Reading a nanobody interface on nuclear transport factor 2B-like

The binder covers a stretch of helix, an adjoining loop and several nearby strands on nuclear transport factor 2B-like from Rhodamnia argentea, a surface that mixes charged and hydrophobic side chains. The structures and binding outcomes here are all model predictions, and experiments might show something different.

Target sequence: MTTIDGEIMDVHAVAKQFVENFYRTFDANIVDLANLYEEDALLILDGRRIQGKEGILAELTSLPFEQCEHHIATISCLRLGWLLVCVHGDIRLDGKEDALPFTQTFSLTPAPQGSFYIAVDVFLMNDHW

Starting nanobody: QVQLVESGGGLVQAGGSLRLSCAASGFTVSSYSMRWYRQAPGKEREWVAAIDRKGGLTYYADSVKGRFTISRDNAKNTVYLQMNSLKPEDTAVYYCNVQEYLRFLLRIDYWGQGTQVTVSA

The two are predicted to dock like this:
């Protein structure tokens, strides 16, 4: 028996929807990501620790590109009281041919109406360049 | 040669105001994200405020939001931090910062010498 009354969810479908929304928003307009982060969320951006939604947005909007396109290869997730989502993919910046491989891990907390907030966001770029 | 020179610090009573200035040379302040940080004795340097390079959007740390205002004057190539309703907890050396990206996520931070702000009870 499969129950879908708000207590049991297809965690993979939830993770996929979150990931698609996150990167669609990122690539369209970074400032709109404000609605996805908790007020005291933590971003670790290639080892750099940024605490708080405002600081996170200030950091993301300072990144050195005008246009960005994410391509997602894999999405892995695990429910451990919180939803852990791990993404592997690549990024093309400003229409350049070279794609930059990345890994990004989200710790998501439940929000009203079945949505999720980002509590922790860890972004890692392959540093073998 | 990037240079940042802060000024405007000093001693002020709690509840008072100060305006910090950051005069920049070697680059145009309107082309970069400009930031203020502060460092109290024995603590790590912490972010205070930022103004973005495109639309002039501003961001603030929770501890200063509503009391501090970052702005810039492009004609003077200068960034400001207006600090109102100052608290003893705001006592720190305040630093102006600009970031130069060499490659995606590889950056160099440039800092001024700092200006001391001391808020007495």
């Amino acid at each position: 028996m499969t129950t879908i009354d708000g207590e049991i969810m297809d965690v993979h479908a939830v993770a996929k929807q979150f990931v698609e929304n996150f990167y669609r928003t990122f690539d369209a307009n970074i400032v709109d990501l404000a609605n996805l982060y908790e007020e005291d969320a933590l971003l670790i951006l290639d080892g750099r620790r940024i605490q708080g939604k405002e600081g996170i947005l200030a950091e993301l909007t300072s990144l050195p590109f005008e246009q960005c396109e994410h391509h997602i290869a894999t999405i892995s997730c695990l429910r451990l009281g919180w939803l852990l989502v791990c993404v592997h993919g690549d990024i093309r910046l400003d229409g350049k041919e070279d794609a930059l491989p990345f890994t990004q891990t989200f710790s998501l907390t439940p929000a009203p109406q079945g949505s999720f907030y980002i509590a922790v966001d860890v972004f890692l770029m392959n540093d073998h360049w | 040669q990037v240079q940042l020179v802060e000024s405007g610090g000093g001693l002020v009573q709690a509840g008072g105001s100060l305006r910090l200035s950051c005069a920049a040379s070697g680059f145009t302040v309107s082309s970069y994200s400009m930031r203020w940080y502060r460092q109290a004795p024995g603590k790590e340097r912490e972010w205070v405020a930022a103004i973005d390079r495109k639309g002039g959007l501003t961001y603030y740390a929770d501890s200063v939001k509503g009391r501090f205002t970052i702005s810039r004057d492009n004609a003077k190539n200068t960034v400001y931090l207006q600090m109102n309703s100052l608290k003893p907890e705001d006592t720190a050396v305040y630093y102006c910062n600009v970031q130069e990206y060499l490659r995606f996520l590889l950056r160099i931070d440039y800092w001024g010498q700092g200006t001391q702000v001391t808020v007495s009870a």

Numbering runs sequentially along each chain, without an antibody scheme. Edits are always to the binder, and each trial is built on and compared with the incumbent, the best design so far.

Trial 1. The predicted binding outcome for R35N, against the starting design, is a large loss. In CDR1, R35 forms a salt bridge with target E59 and a hydrogen bond to the backbone of target A58. Asparagine is neutral and much shorter, so it probably cannot reach across to this helix. The variant has no reliable pose to inspect, and R35 stays.

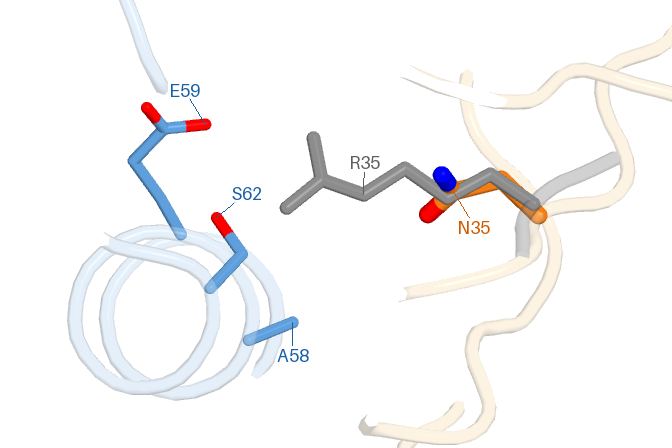
R35N is shown near target A58, E59 and S62, with the old side chain gray, the new one orange and target residues blue. Throughout, dashed lines are the polar contacts of just the one model drawn; some don't hold up in repeat predictions, and the text doesn't count them.

Trial 2. After Q99R and R107Y, both in CDR3, the binder is predicted to hold the target more tightly than the incumbent does. Previously, Q99 only grazes target S62, while R107 pairs with target E59 but presses against the like-charged target R48. Now R99 supplies that salt bridge, though it too lies near R48, and Y107 rests against R48 and hydrogen-bonds to it. Binder R35 loses its backbone bond. Dividing the work between a charge and a neutral ring plausibly helps, and both edits are carried forward.

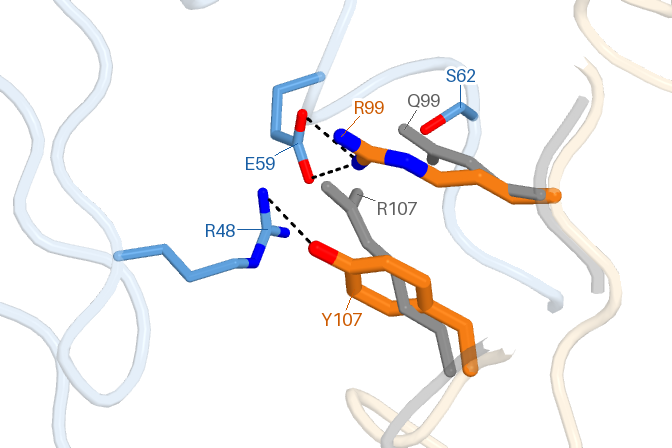
R107Y and Q99R are shown with target R48, E59 and S62.

Trial 3. The variant with D52L in CDR2 and Y101S in CDR3 is predicted to be strongly affinity-lowering. D52 hardly meets target T61, whereas Y101 lies across target L63 and P64. Serine would leave that nonpolar surface uncovered, but with paired edits and no dependable pose, the cause stays open. Neither edit is kept.

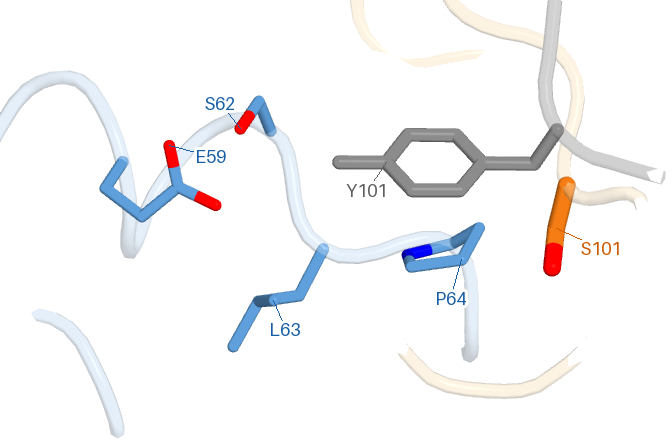
Y101S is shown with target E59, S62, L63 and P64.

Trial 4. For S33N with Y107D, the computed outcome is a large loss relative to the incumbent. S33, in CDR1, sits against target S62, and Y107 engages target R48. Aspartate might seem a natural partner for arginine, but it gives up the ring and brings negative charge toward acidic target E59. No credible pose emerges to test that idea, and both edits are dropped.

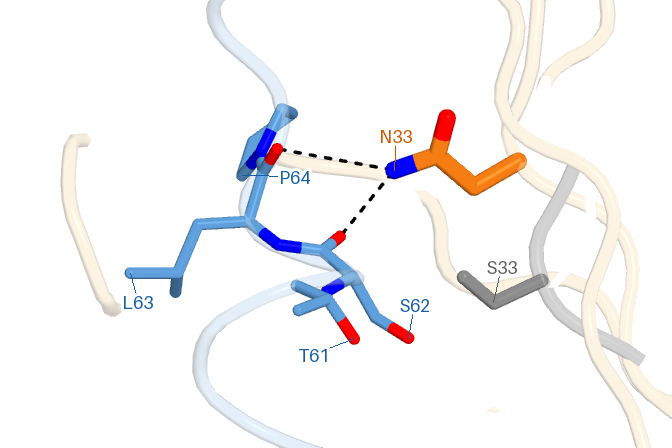
S33N is shown with target T61, S62, L63 and P64.

Trial 5. With S33N and the CDR3 edit L105I, the modelled grip is looser than the incumbent's. N33 still meets target S62, and I105 keeps leucine's contacts with target L45, D46, F123 and M125 while adding L63. Elsewhere, binder R35 and R53 lose their salt bridges to target E59 and E66, which may outweigh the extra packing. S33N is evidently compatible with a pose, casting some suspicion on Y107D in the previous trial. The incumbent stands.

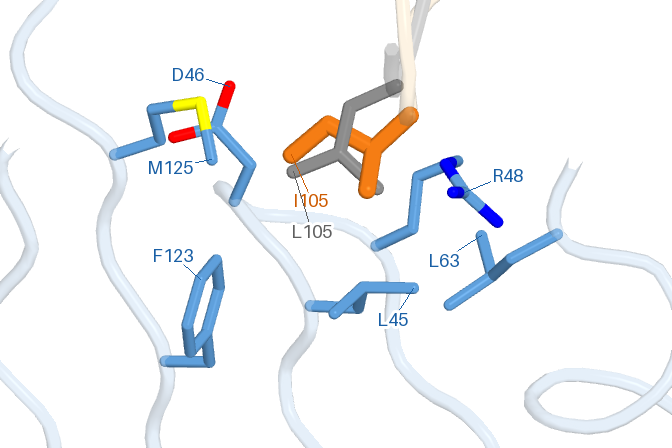
L105I is shown with target L45, D46, R48, L63, F123 and M125.

Trial 6. The CDR3 pair R103G and L106T is predicted to be affinity-enhancing. Neither original residue has a lasting target contact; afterward, G103 just brushes target P64 and T106 still has none. Binder Y101 gains contact with target S62, while R35 loses its salt bridge. These contacts do not explain the gain, though glycine might let the loop bend more comfortably. Both edits join the incumbent.

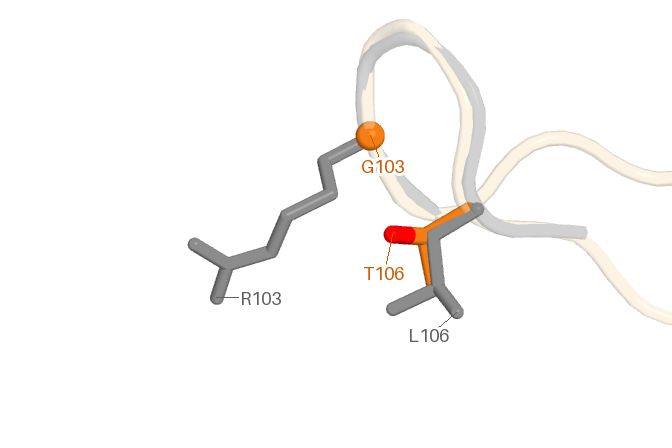
R103G and L106T are shown with no target residue close enough to draw.

Trial 7. Set against the incumbent, R53N with L105F gives a large predicted loss. In CDR2, R53 pairs with target E66 and bonds to the backbone of target L63 and F65, whereas N53 merely skims target T61. Binder K54 also loses its bridge to E66. F105 touches the same residues as leucine, so the detached CDR2 charges are the more visible explanation, although the larger ring could contribute. Both edits are discarded.

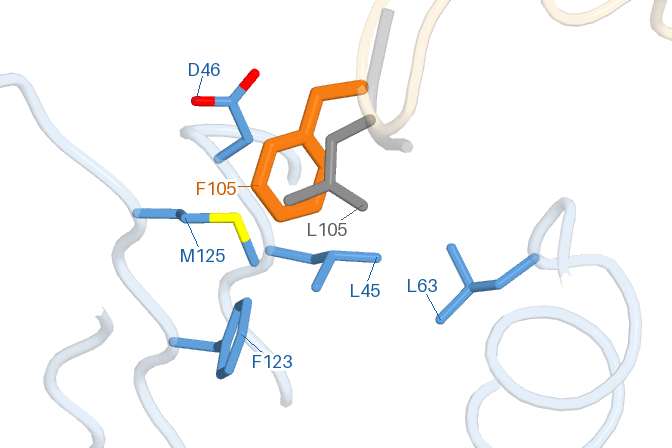
L105F is shown with target L45, D46, L63, F123 and M125.

Trial 8. After Y107W, the binder is expected to hold on about as tightly as the incumbent does. Tryptophan still lies against target R48 but lacks tyrosine's hydrogen bond, and binder Y101 and L105 lose contact with target L63 and M125, respectively. Aromatic rings associate well with arginine, so the ring may matter more here than the bond. Y107 remains.

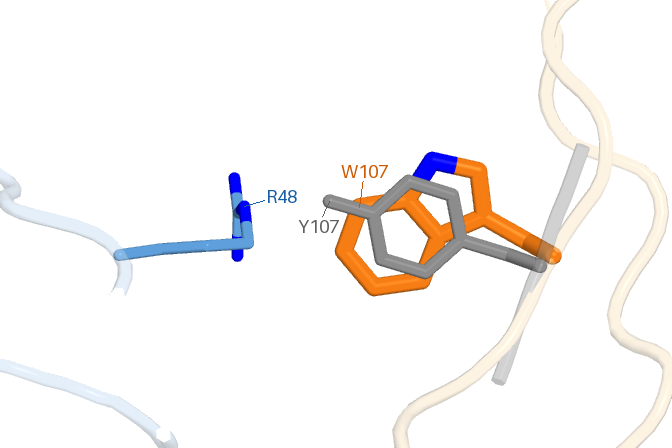
Y107W is shown with target R48.

Trial 9. The CDR2 variant K54F is modelled as sharply affinity-lowering. K54 forms a salt bridge with target E66, and phenylalanine offers that carboxylate neither a charge nor a hydrogen-bond donor. A bulky nonpolar ring probably suits this polar spot poorly, though the variant yields no trustworthy pose. Lysine stays.

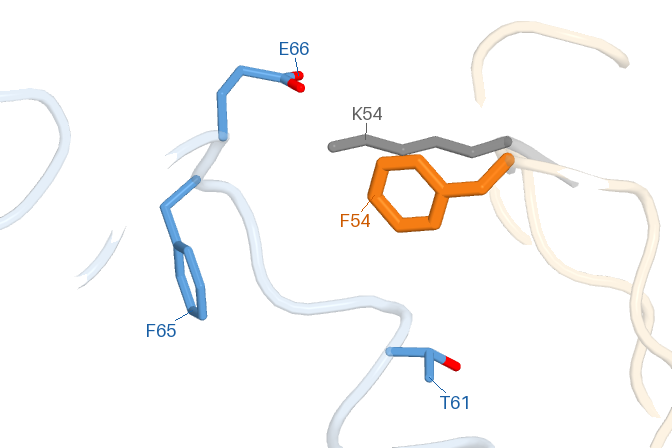
K54F, laid onto the earlier design's pose, is shown with target T61, F65 and E66.

Trial 10. The predicted result of R99Q with Y107G is a large loss against the incumbent. Q99 gives up the salt bridge to target E59, and G107 has no side chain to lay against target R48. Binder R35 regains its bridge to E59, but binder F104 slips away from target I91 and L100. Relieving the repulsion between R99 and target R48 apparently cannot pay for all this, and neither edit is retained.

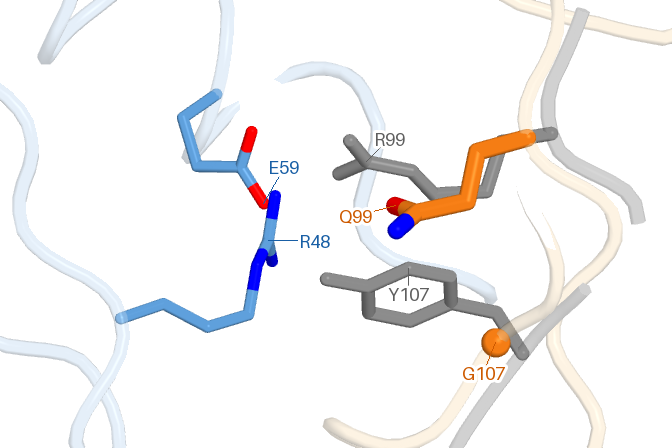
R99Q and Y107G are shown with target R48 and E59.

Trial 11. Following S33R, the computed hold on the target is far looser than the incumbent's. The small serine fits directly against target S62, where arginine would need much more room. Crowding is a reasonable inference, but the variant cannot be placed with confidence. S33 is kept.

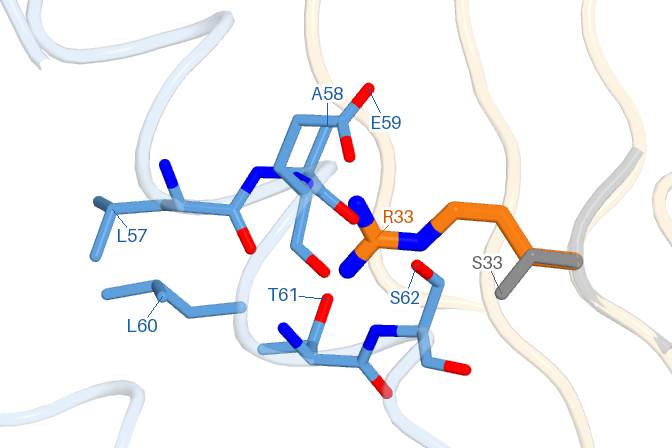
S33R, laid onto the earlier design's pose, is shown with target L57, A58, E59, L60, T61 and S62.

Trial 12. The variant combining L57F in CDR2 with Y107Q is predicted to be affinity-lowering. Binder F57 touches target V31 just as leucine does, and Q107 keeps both the contact and the hydrogen bond with target R48. Only the contact between binder L105 and target M125 disappears, so the contacts explain little. The result fits a preference for a ring at binder position 107, but L57F could equally be responsible. The incumbent is unchanged.

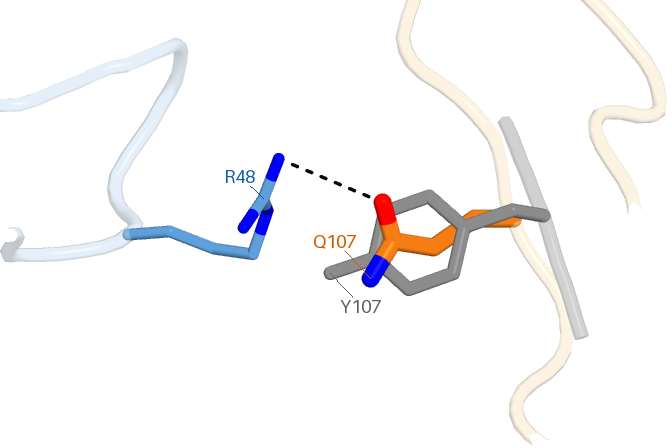
Y107Q is shown with target R48.

Trial 13. For D52L with Y59W, both in CDR2, the modelled outcome is a large loss. L52 makes fuller contact with target T61, and W59 keeps tyrosine's contacts with target E54, L57 and A58 while reaching V31. Binder R53 and Y101 lose hydrogen bonds to target L63 and S62, although binder S33 gains one to S62. Added bulk may shift the fit, but the contacts hardly account for so large a drop. Both edits are set aside.

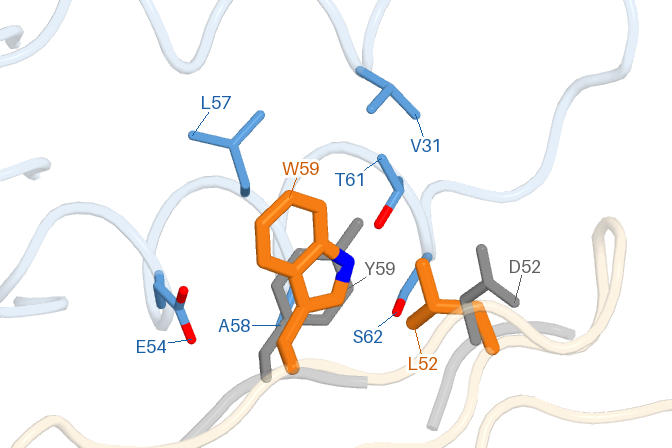
Y59W and D52L are shown with target V31, E54, L57, A58, T61 and S62.

Trial 14. With Y59H and L105V, the binder is predicted to grip much more loosely than the incumbent. H59 gains a hydrogen bond to target T61 but leaves target E54, which also loses its bond to the backbone of binder Y60. The shorter V105 no longer reaches target M125. New polar contacts, including binder T106 with target D127, seem unable to offset thinner packing in both places. Neither edit goes forward.

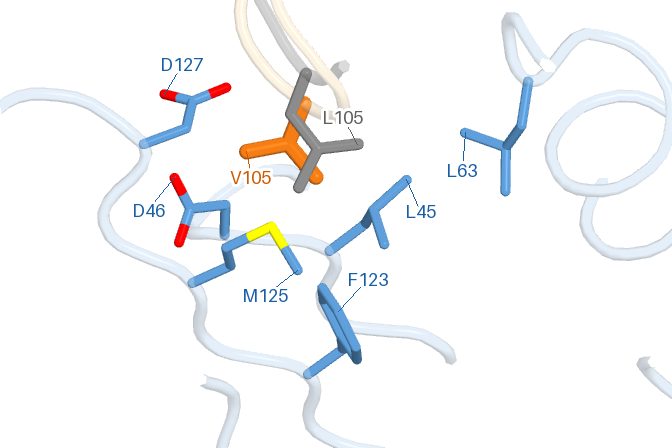
L105V is shown with target L45, D46, L63, F123, M125 and D127.

Trial 15. The variant D52I is computed to be affinity-enhancing. Where aspartate scarcely reaches target T61, isoleucine settles against both T61 and A58, plausibly replacing a poorly used charge with a snug nonpolar fit. Binder S33 gains a hydrogen bond to target S62, while binder R53 loses its backbone bonds. Leucine here, tried only alongside other edits, does not reach A58 in trial 13, so shape may count as well as hydrophobicity. D52I enters the incumbent.

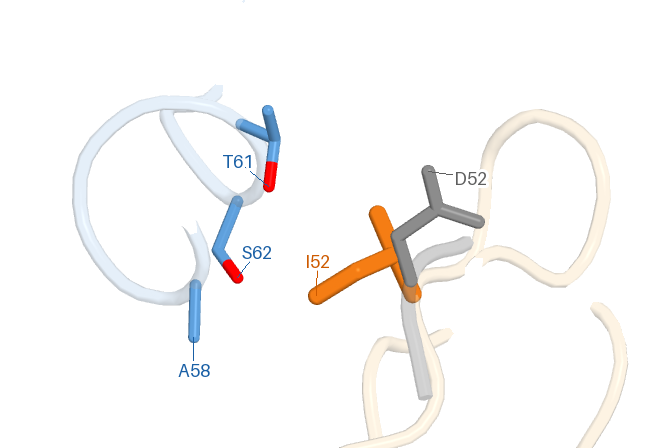
D52I is shown with target A58, T61 and S62.

Trial 16. The predicted outcome for A50L, in CDR2, is a large loss relative to the incumbent. Leucine turns alanine's glancing contact with target A58 into a full one, but binder I52 loses A58 and moves against target S62, and binder S33 loses its hydrogen bond. The larger side chain seems to displace its neighbors, so A50 stays.

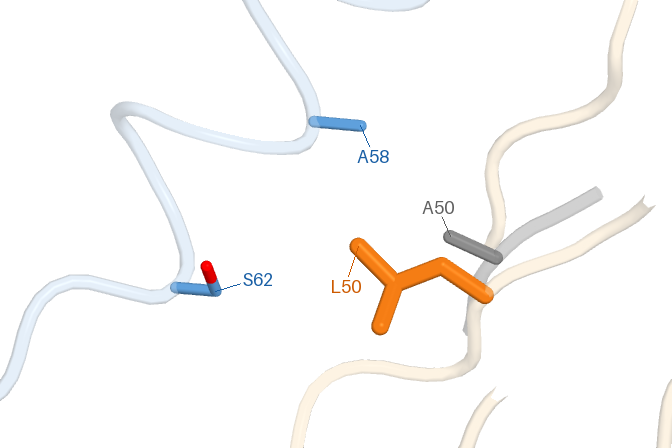
A50L is shown with target A58 and S62.

Trial 17. After I52Y and the CDR3 edit F104I, the expected hold is looser than the incumbent's. Y52 keeps target T61 but trades A58 for V31. F104 spreads across target L63, F65, I91, L93, L100, F123 and M125, of which isoleucine retains only L93 and M125. Underfilling this hydrophobic patch is a likely cause, though the edits are not separated. Both are dropped.

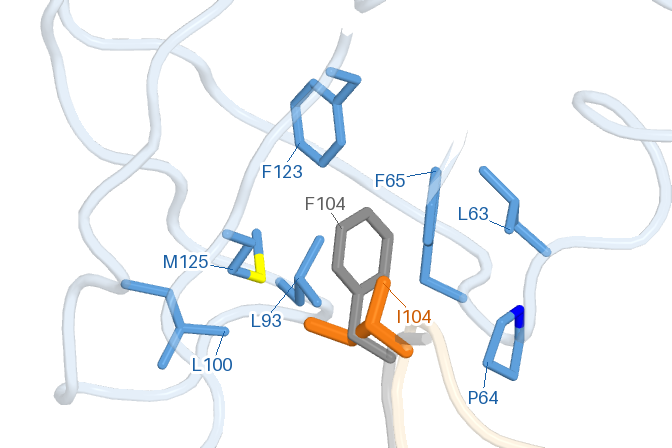
F104I is shown with target L63, P64, F65, L93, L100, F123 and M125.

Trial 18. The variant with Y59L and F104L is predicted to be affinity-lowering. Binder L59 keeps target L57 and A58 but loses E54. L104 picks up target P64 while losing I91, L100 and F123. Each leucine preserves hydrophobicity yet appears to lack the span of the ring it replaces, and the incumbent stands.

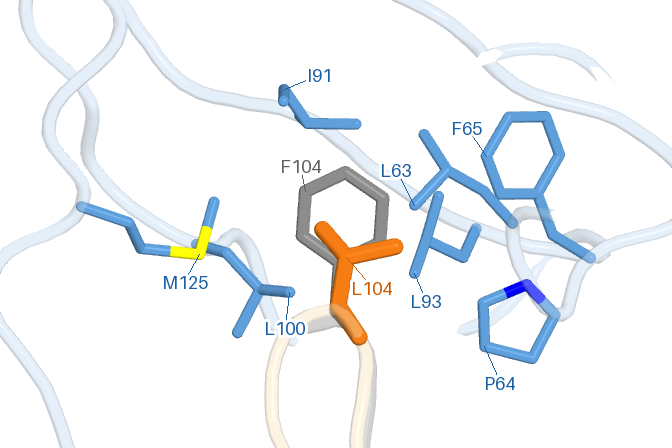
F104L is shown with target L63, P64, F65, I91, L93, L100 and M125.

The best design overall comes from trial 15 and carries D52I, Q99R, R103G, L106T and R107Y. It is predicted to bind far better than the start, and its interface is modelled with confidence.

Final nanobody: QVQLVESGGGLVQAGGSLRLSCAASGFTVSSYSMRWYRQAPGKEREWVAAIIRKGGLTYYADSVKGRFTISRDNAKNTVYLQMNSLKPEDTAVYYCNVREYLGFLTYIDYWGQGTQVTVSA

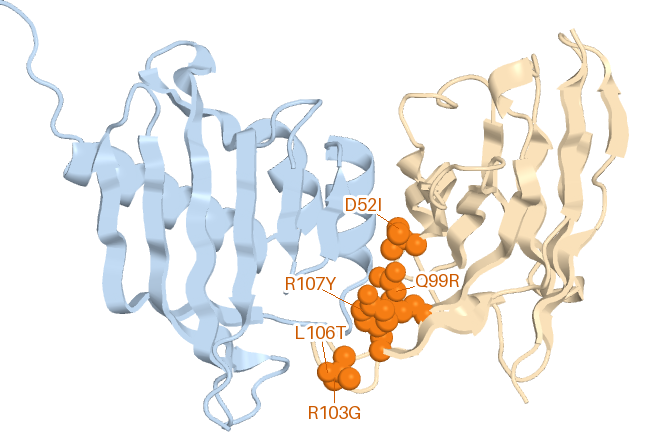
The whole final complex is shown with the target pale blue, the binder pale orange and side chains that differ from the start as orange spheres.

The predictions favor a binder that covers the target's hydrophobic strands and loop with F104 and L105, and lays Y101 over target L63 and P64. Along the target helix, they favor aromatic W47 and Y59, nonpolar I52, and small side chains at binder positions 33 and 50. The framework also contributes, with binder K65 and the Y60 backbone engaging target E54.

Around that packing, the predictions favor positive partners for the target's glutamates, R99 for E59 and R53 for E66, and a neutral aromatic ring at binder position 107 beside target R48. Binder R35 and K54 are worth keeping, even though neither retains its original salt bridge in the final model. G103 and T106 are favored as a pair, for reasons the contacts leave unclear. The changes to avoid are added bulk at binder positions 33 and 50, removal of the basic side chains in CDR1 and CDR2, and, on the evidence of paired edits, smaller replacements for the interface's aromatic rings.